User: The target is the crossover junction endodeoxyribonuclease RuvC from Alphaproteobacteria.

Target sequence: MRVLGIDPGLERTGWGIIDHQGSRLTFIAAGVIKSKSTETMAVRLCRIDAELTKVIEAYKPDTAAIEETFVNTNSASSLKLGQARGVAILSPARFGLEVAEYAANTVKKSVVGAGHAAKDQVGMMIKVLLPTSGELEADAADALAVAICHAHHYKPHKI

Starting minibinder: QNLSPAEREDRENRERLKAPLVGVYGTPEALEAARQKYYDEAKKSPAMLEMVESMIEEAKKLLQ

Predicted complex (target, then binder):
Amino acid sequence: MRVLGIDPGLERTGWGIIDHQGSRLTFIAAGVIKSKSTETMAVRLCRIDAELTKVIEAYKPDTAAIEETFVNTNSASSLKLGQARGVAILSPARFGLEVAEYAANTVKKSVVGAGHAAKDQVGMMIKVLLPTSGELEADAADALAVAICHAHHYKPHKI
Amino acid sequence: QNLSPAEREDRENRERLKAPLVGVYGTPEALEAARQKYYDEAKKSPAMLEMVESMIEEAKKLLQ
Repeated sequence: MRVLGIDPGLERTGWGIIDHQGSRLTFIAAGVIKSKSTETMAVRLCRIDAELTKVIEAYKPDTAAIEETFVNTNSASSLKLGQARGVAILSPARFGLEVAEYAANTVKKSVVGAGHAAKDQVGMMIKVLLPTSGELEADAADALAVAICHAHHYKPHKI
Repeated sequence: QNLSPAEREDRENRERLKAPLVGVYGTPEALEAARQKYYDEAKKSPAMLEMVESMIEEAKKLLQ
């Protein structure tokens, strides 16, 4: 089973691809989609869609997952995150992929074994669990954490 | 003493990580090499060092 994990963000969207067979995790690919605040919202969202489309076409994941976001305030950065998150869900959904959502604490627990874990602990466990991944940007490591979480929670519904 | 619901869940999640570690590394020797490889980075935080070393040690026990 090949799993796509996504850590959405307008300026930086992380993505990661793993294979999960039995208990075995295999690193396939990861990256970060970047945009600048000097670009229009439409250009930035189109870039996220275009780059995720390339990833999905190249690696052909079987399922996708995204980190769930709860907004406690109505700030401009929360709105921009919601826009980026919407595209990150839409892109794999257009390929017929199921897009699962996981709370941040659930993702941390699945990779580190504790929901209160710091970000550097997540990055360390990604290196340990996916030793062929090399050096990763934080957003890519976070996306791989989402993918691992999904691999451990995913149960195919009936066909 | 009894584990809280959160502590029990954390233990269960750590237990799930042992089988992937065995699957990735395959042998106690490879797990020990991983412990040594990550030691200098992990020791920067007592919590990180405990996490990495306990997970590797538990995975080694599955291979005994």

Advisor: Every complex described here is a model, and every binding outcome is a prediction rather than a measurement.

User: What do the binder swaps D10A, Y25F and A47E do?

Advisor: Predicted binding is greatly reduced, and no reliable complex emerges. In the starting design, Tyr25 on binder helix 1 hydrogen-bonds to the backbone of target Val128, while binder Asp10 and Ala47 only graze the target. Phenylalanine lacks the hydroxyl for that bond, a possible cause, though the swaps cannot be separated.

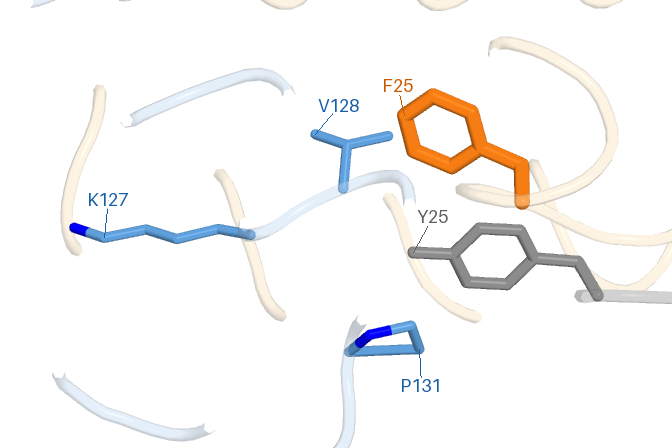
Y25F overlaid on the earlier pose near target Val128 and Pro131, with the old side chain gray, the new orange and target residues blue. These views use one predicted model apiece and draw its polar contacts as dashes; the text follows the consensus of the predictions, so the two can differ.

User: Back on the starting design, what about R14H, L21Y and V52Y?

Advisor: Computed binding goes down sharply, again without a trustworthy pose. Binder Arg14 had bonded to the backbone of target Gly113, while binder Leu21 and Val52 rested on target Leu129 and Met124, respectively. Tyrosines may be too bulky for those hydrophobic spots.

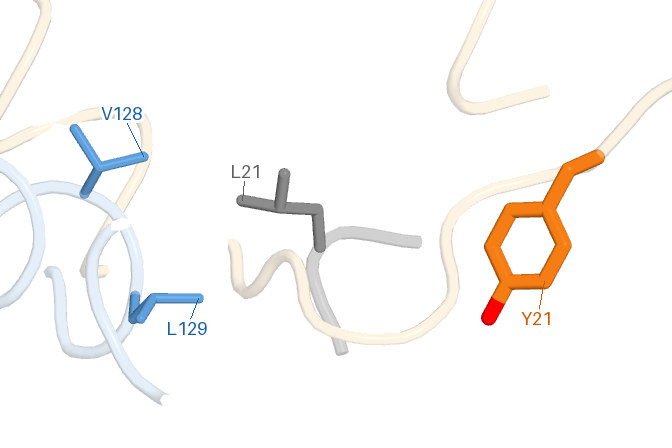
L21Y overlaid on the earlier pose beside target Val128 and Leu129.

User: And P20L, G23Y and M51E?

Advisor: This variant is predicted to bind more weakly. Binder Leu20 reaches target Leu129, and binder Tyr23 meets target Arg24. On binder helix 3, however, Met51 had nestled against target Val112, Gln121, Met124 and Met125, and glutamate hardly makes contact. A charge probably suits this largely greasy patch poorly.

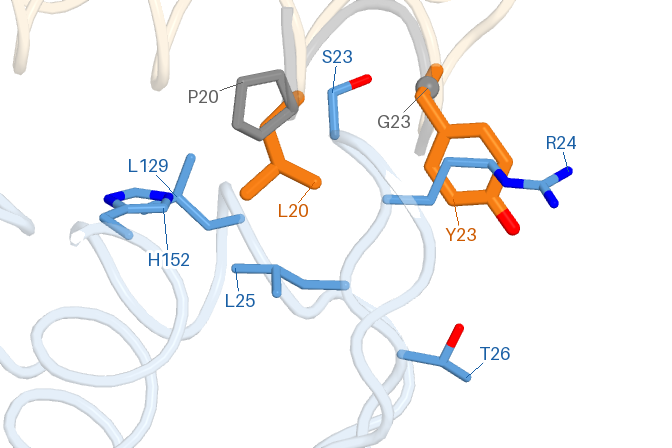
P20L and G23Y near target Arg24, Leu25 and Leu129.

User: How do A19Q, P20D and Q36K fare?

Advisor: Predicted binding is greatly improved, making this the best design so far. Binder Asp20 keeps proline's contact with target Leu25 and adds a hydrogen bond to target His152, plausibly the main gain. Binder Gln19 retains a backbone bond to target Ser23, and binder Lys36 makes no lasting contact. Elsewhere, binder Asn13 and Arg16 settle against target Ser110 and His152. All three swaps carry forward.

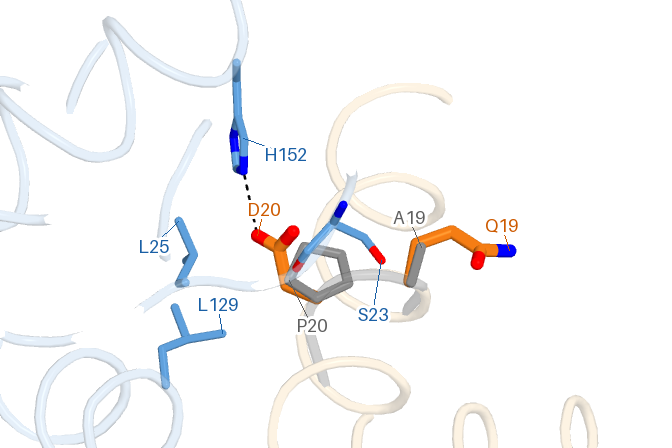
P20D and A19Q near target Ser23, Leu25 and His152.

User: Building on that, what do D10I and L21V do?

Advisor: They are predicted to be tolerated, with binding essentially unchanged, and are not kept. Binder Ile10 extends its contact from target Ala114 to Gly115, but the shorter Val21 scarcely reaches target Leu129, and binder Glu9 loses its salt bridge to target Lys109. Gains and losses may cancel.

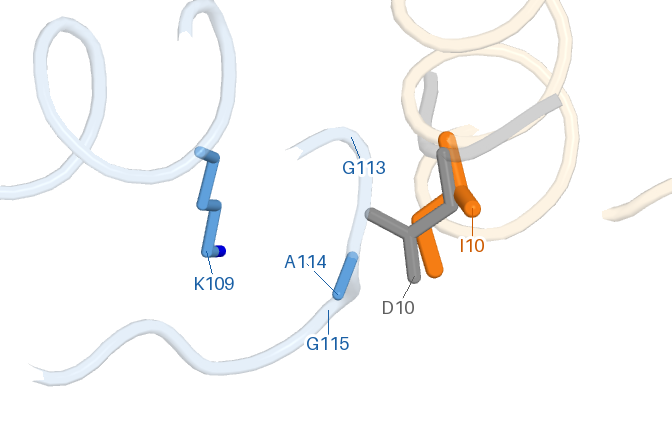
D10I beside target Ala114 and Gly115.

User: What happens with N13L, D20N and E41P?

Advisor: Computed binding goes down steeply. Binder Asn20 still bonds to target His152, but binder Leu13 lets go of target Ser110. Proline removes binder Glu41's salt bridge to target Lys127 and may distort helix 2, where binder Tyr38 also loses its bond to the Lys127 backbone.

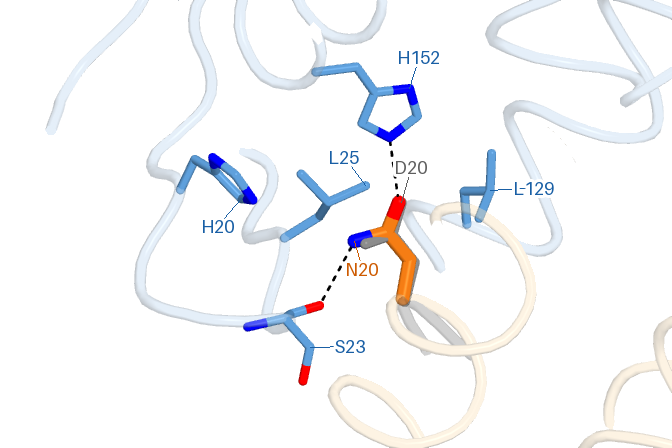
D20N near target Ser23, Leu25 and His152.

User: What about Q19Y with V24M?

Advisor: Predicted binding is reduced. Binder residue 19 loses its backbone bond to target Ser23, while binder Met24 touches target Leu25 and Pro131 just as valine did. The lost bond may matter, but binder Asp10 gains one to target Gly115, so the contacts leave the cause unclear.

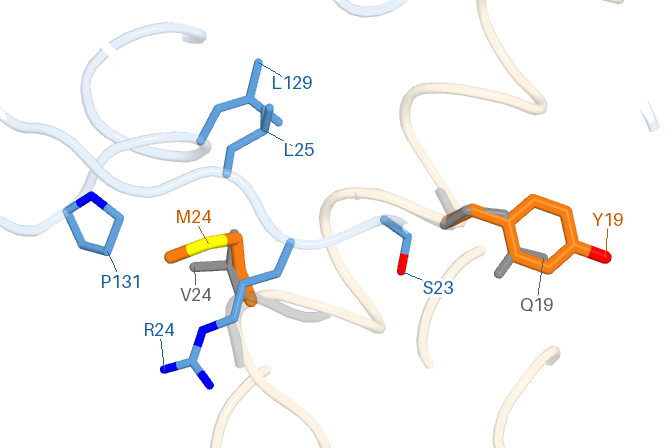
V24M and Q19Y near target Ser23, Leu25 and Pro131.

User: How does a round with N13F, R14A and M51Y go?

Advisor: It is predicted to be very damaging. Binder Phe13 adds contacts with target Thr106 and His153, but binder Ala14 no longer reaches target Gly113. Binder Tyr51 bonds to the backbone of target Val112 and Gly113 while leaving Gln121 and Met124. A rigid ring may fit there less well than flexible methionine.

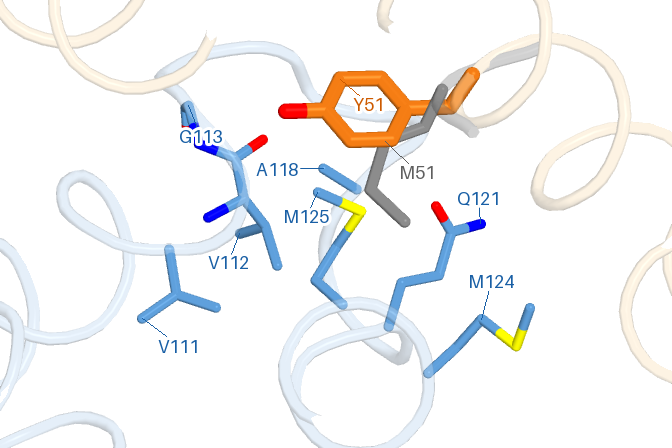
M51Y among target Val112, Gly113, Met124 and Met125.

User: And N13Y with L17W?

Advisor: The pair is predicted to bind far more weakly. Binder Tyr13 gains a hydrogen bond to target His153. Leu17, on binder helix 1, had lain against target Ser110, Val111, Val112, Leu129 and His152. Tryptophan bonds to the Val111 backbone and reaches Met125, but leaves Ser110 and His152. New hydrogen bonds apparently do not guarantee a better fit.

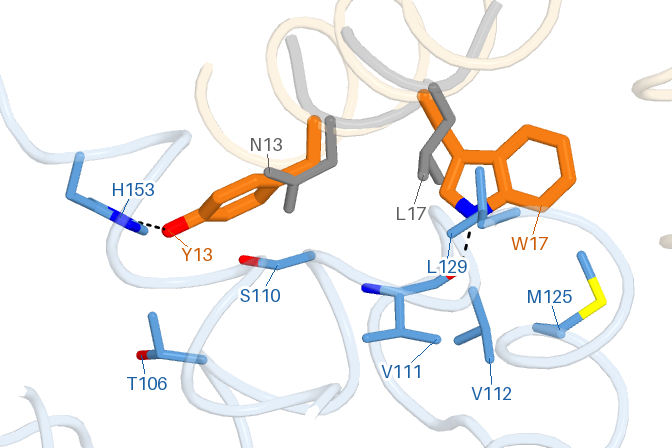
L17W and N13Y near target Val111, Met125 and His153.

User: What do R14Q and L17F do?

Advisor: Predicted binding is strongly reduced. Binder Gln14 only brushes target Gly113, and binder Phe17 leaves target Ser110, Val111 and Val112, lying on Met125 and Leu129 instead. Together with the tryptophan result, this suggests that rings sit poorly at position 17, although neither was tested alone.

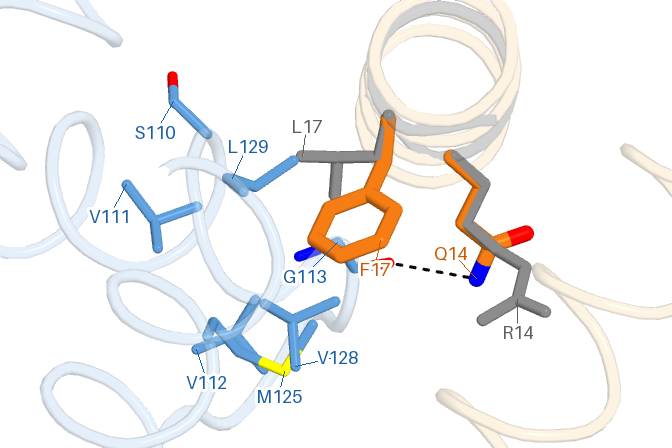
L17F and R14Q near target Val112, Gly113 and Leu129.

User: What about D20P and A30G?

Advisor: Computed binding goes down a long way, with no dependable pose. Restoring proline removes the binder side chain that bonded to target His152. Binder Ala30 had no stable contact, but glycine could loosen helix 2, so either swap may contribute.

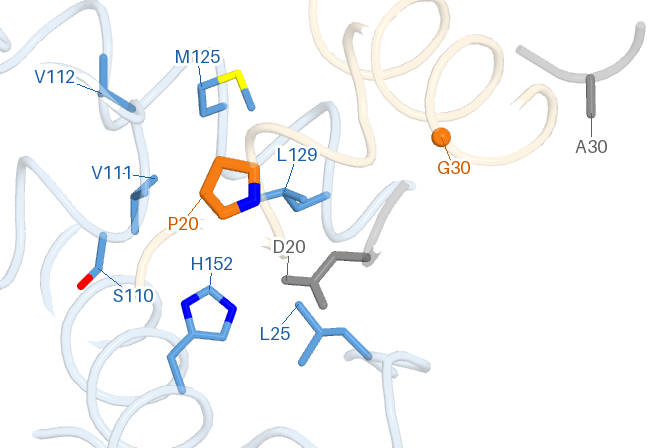
D20P and A30G overlaid on the earlier pose, with target Leu25 and His152.

User: And L17G with E41P?

Advisor: These are predicted to be severely damaging, and the binder cannot be placed reliably. Glycine strips away the side chain that covered target Val111 and Val112, and proline again removes the acid that paired with target Lys127. Both residues also tend to destabilize helices.

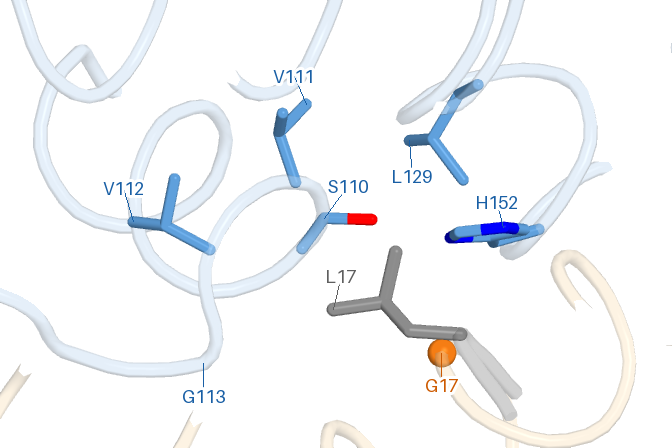
L17G near target Ser110, Val111 and Val112.

User: How do L17I and M55L fare?

Advisor: They are predicted to be advantageous, and both join the best design so far. Binder Ile17 keeps target Ser110, Val111 and Val112 while giving up Leu129 and His152. On binder helix 3, Leu55 rests against target Met125, where methionine had no persistent contact. That added hydrophobic packing may explain the gain, though neither swap is isolated.

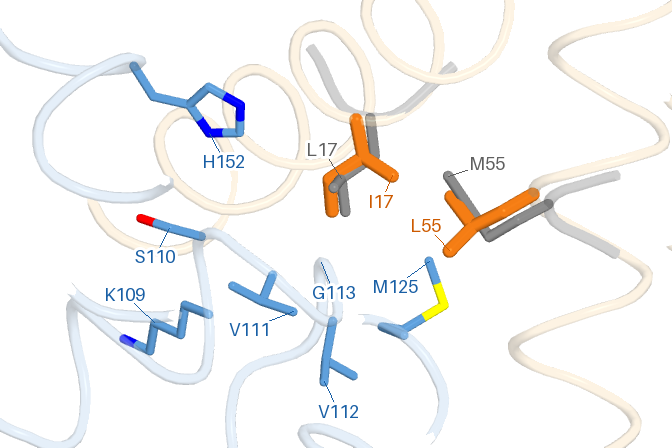
L17I and M55L near target Val111, Val112 and Met125.

User: From there, what do R16K, D20G and L21P do?

Advisor: Predicted binding is heavily reduced, and the pose becomes uncertain. Binder Arg16 had bonded to the backbone of target His152, binder Asp20 to target His20 and His152, and binder Leu21 had touched target Leu129. Adjacent glycine and proline probably disrupt helix 1 as well as these contacts.

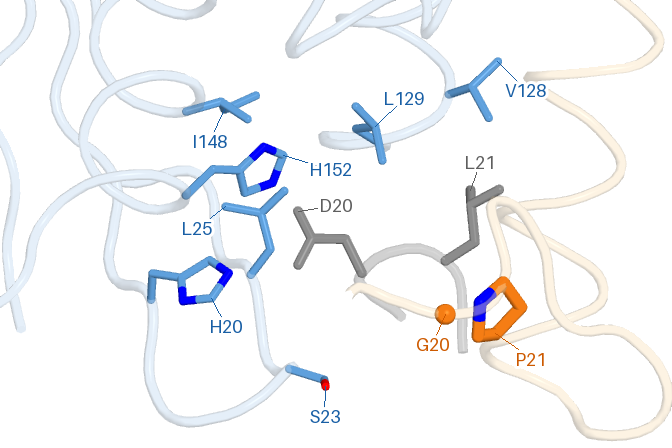
D20G and L21P overlaid on the earlier pose near target His20, Leu129 and His152.

User: What about N13Q, V24W and M51S?

Advisor: Computed binding goes down. Binder Gln13 adds hydrogen bonds to target Ser110, His152 and His153, and binder Trp24 shifts from target Leu25 toward Arg24 and Thr132. Binder Ser51 bonds to target Gln121 but abandons Val112, Met124 and Met125. The polar gains seemingly cannot repay the lost hydrophobic packing.

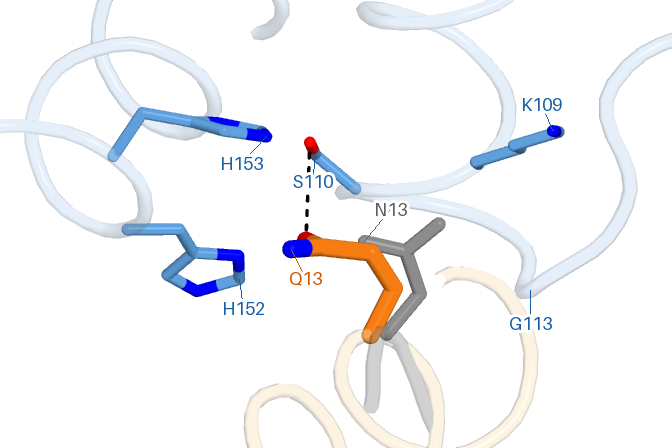
N13Q near target Ser110, His152 and His153.

User: And I17D, Q19D and M48Y?

Advisor: This variant is predicted to bind much more weakly, with no credible pose. Binder Asp17 would put a charge against target Val111 and Val112, which is probably costly. Binder Gln19 had only grazed target Ser23, while tyrosine might crowd the spot where binder Met48 met target Asp120 and Met124.

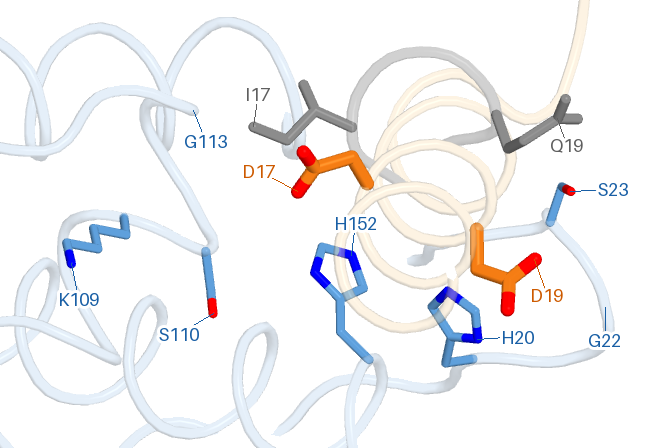
I17D and Q19D overlaid on the earlier pose near target Ser23 and Ser110.

User: What happens with N13V and M51Y?

Advisor: Predicted binding is greatly reduced. Binder Val13 only skims target Lys109 and Ser110. Binder Tyr51 again trades target Gln121 and Met124 for backbone bonds to Val112 and Gly113, and binder Ile17 loses target Ser110 and Val112. This adds to the suspicion that tyrosine displaces useful packing.

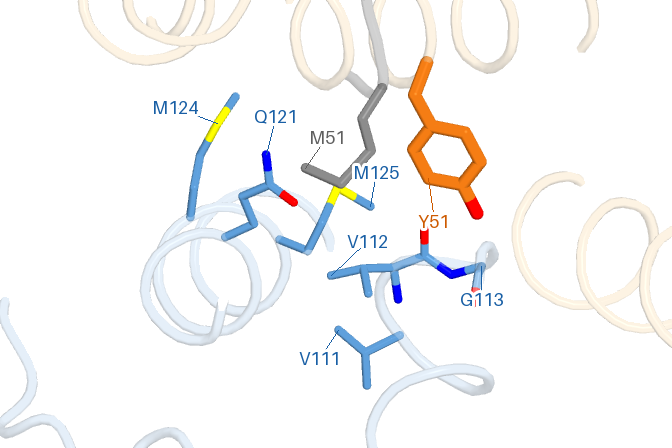
M51Y near target Val112, Gly113 and Met124.

User: How about N13F with A47N?

Advisor: The pair is predicted to be damaging. Binder Phe13 leaves target Lys109 and spreads along Ser110 to Gly113, while binder Asn47 meets target Ala117. Binder Ile17 loses target Ser110 and Val111, and binder Arg14 loses target Gly113, so the ring may be pushing its neighbors aside.

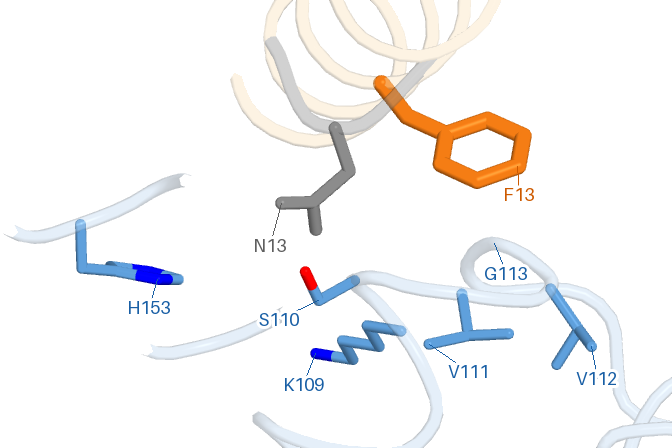
N13F near target Ser110, Val111, Val112 and Gly113.

User: Which design comes out best overall, and what does this target want?

Advisor: The best carries L17I, A19Q, P20D, Q36K and M55L. It is predicted to bind far more tightly than the start, with a confidently modeled interface.

Final sequence: QNLSPAEREDRENRERIKQDLVGVYGTPEALEAARKKYYDEAKKSPAMLEMVESLIEEAKKLLQ

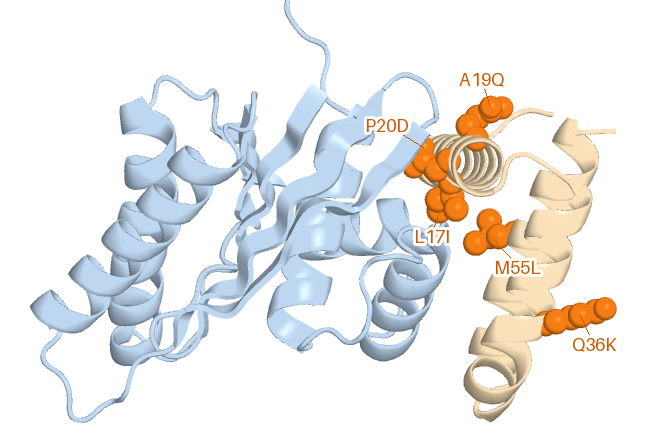
The final complex, with the target pale blue, the binder pale orange and side chains that differ from the start as orange spheres.

The predictions favor aliphatic side chains over the target's hydrophobic patch: binder Ile17 on target Val111 and Val112, and binder Met48, Met51, Val52 and Leu55 around target Met124 and Met125. Binder Leu21 and Val24 extend this cover to target Leu129 and Pro131.

Around that patch, they favor polar partners. Binder Asp20 bonds to target His20 and His152, and binder Arg16 to the His152 backbone. Binder Glu9 and Asn13 meet target Lys109, binder Glu41 pairs with target Lys127, and binder Tyr38 and Tyr25 bond to the backbone of target Lys127 and Val128.

They disfavor rings at binder positions 13, 17 and 51, charged or very small residues at 17 and 51, and new prolines or glycines in the helices. Because the swaps always come in groups, these preferences for individual positions remain inferences.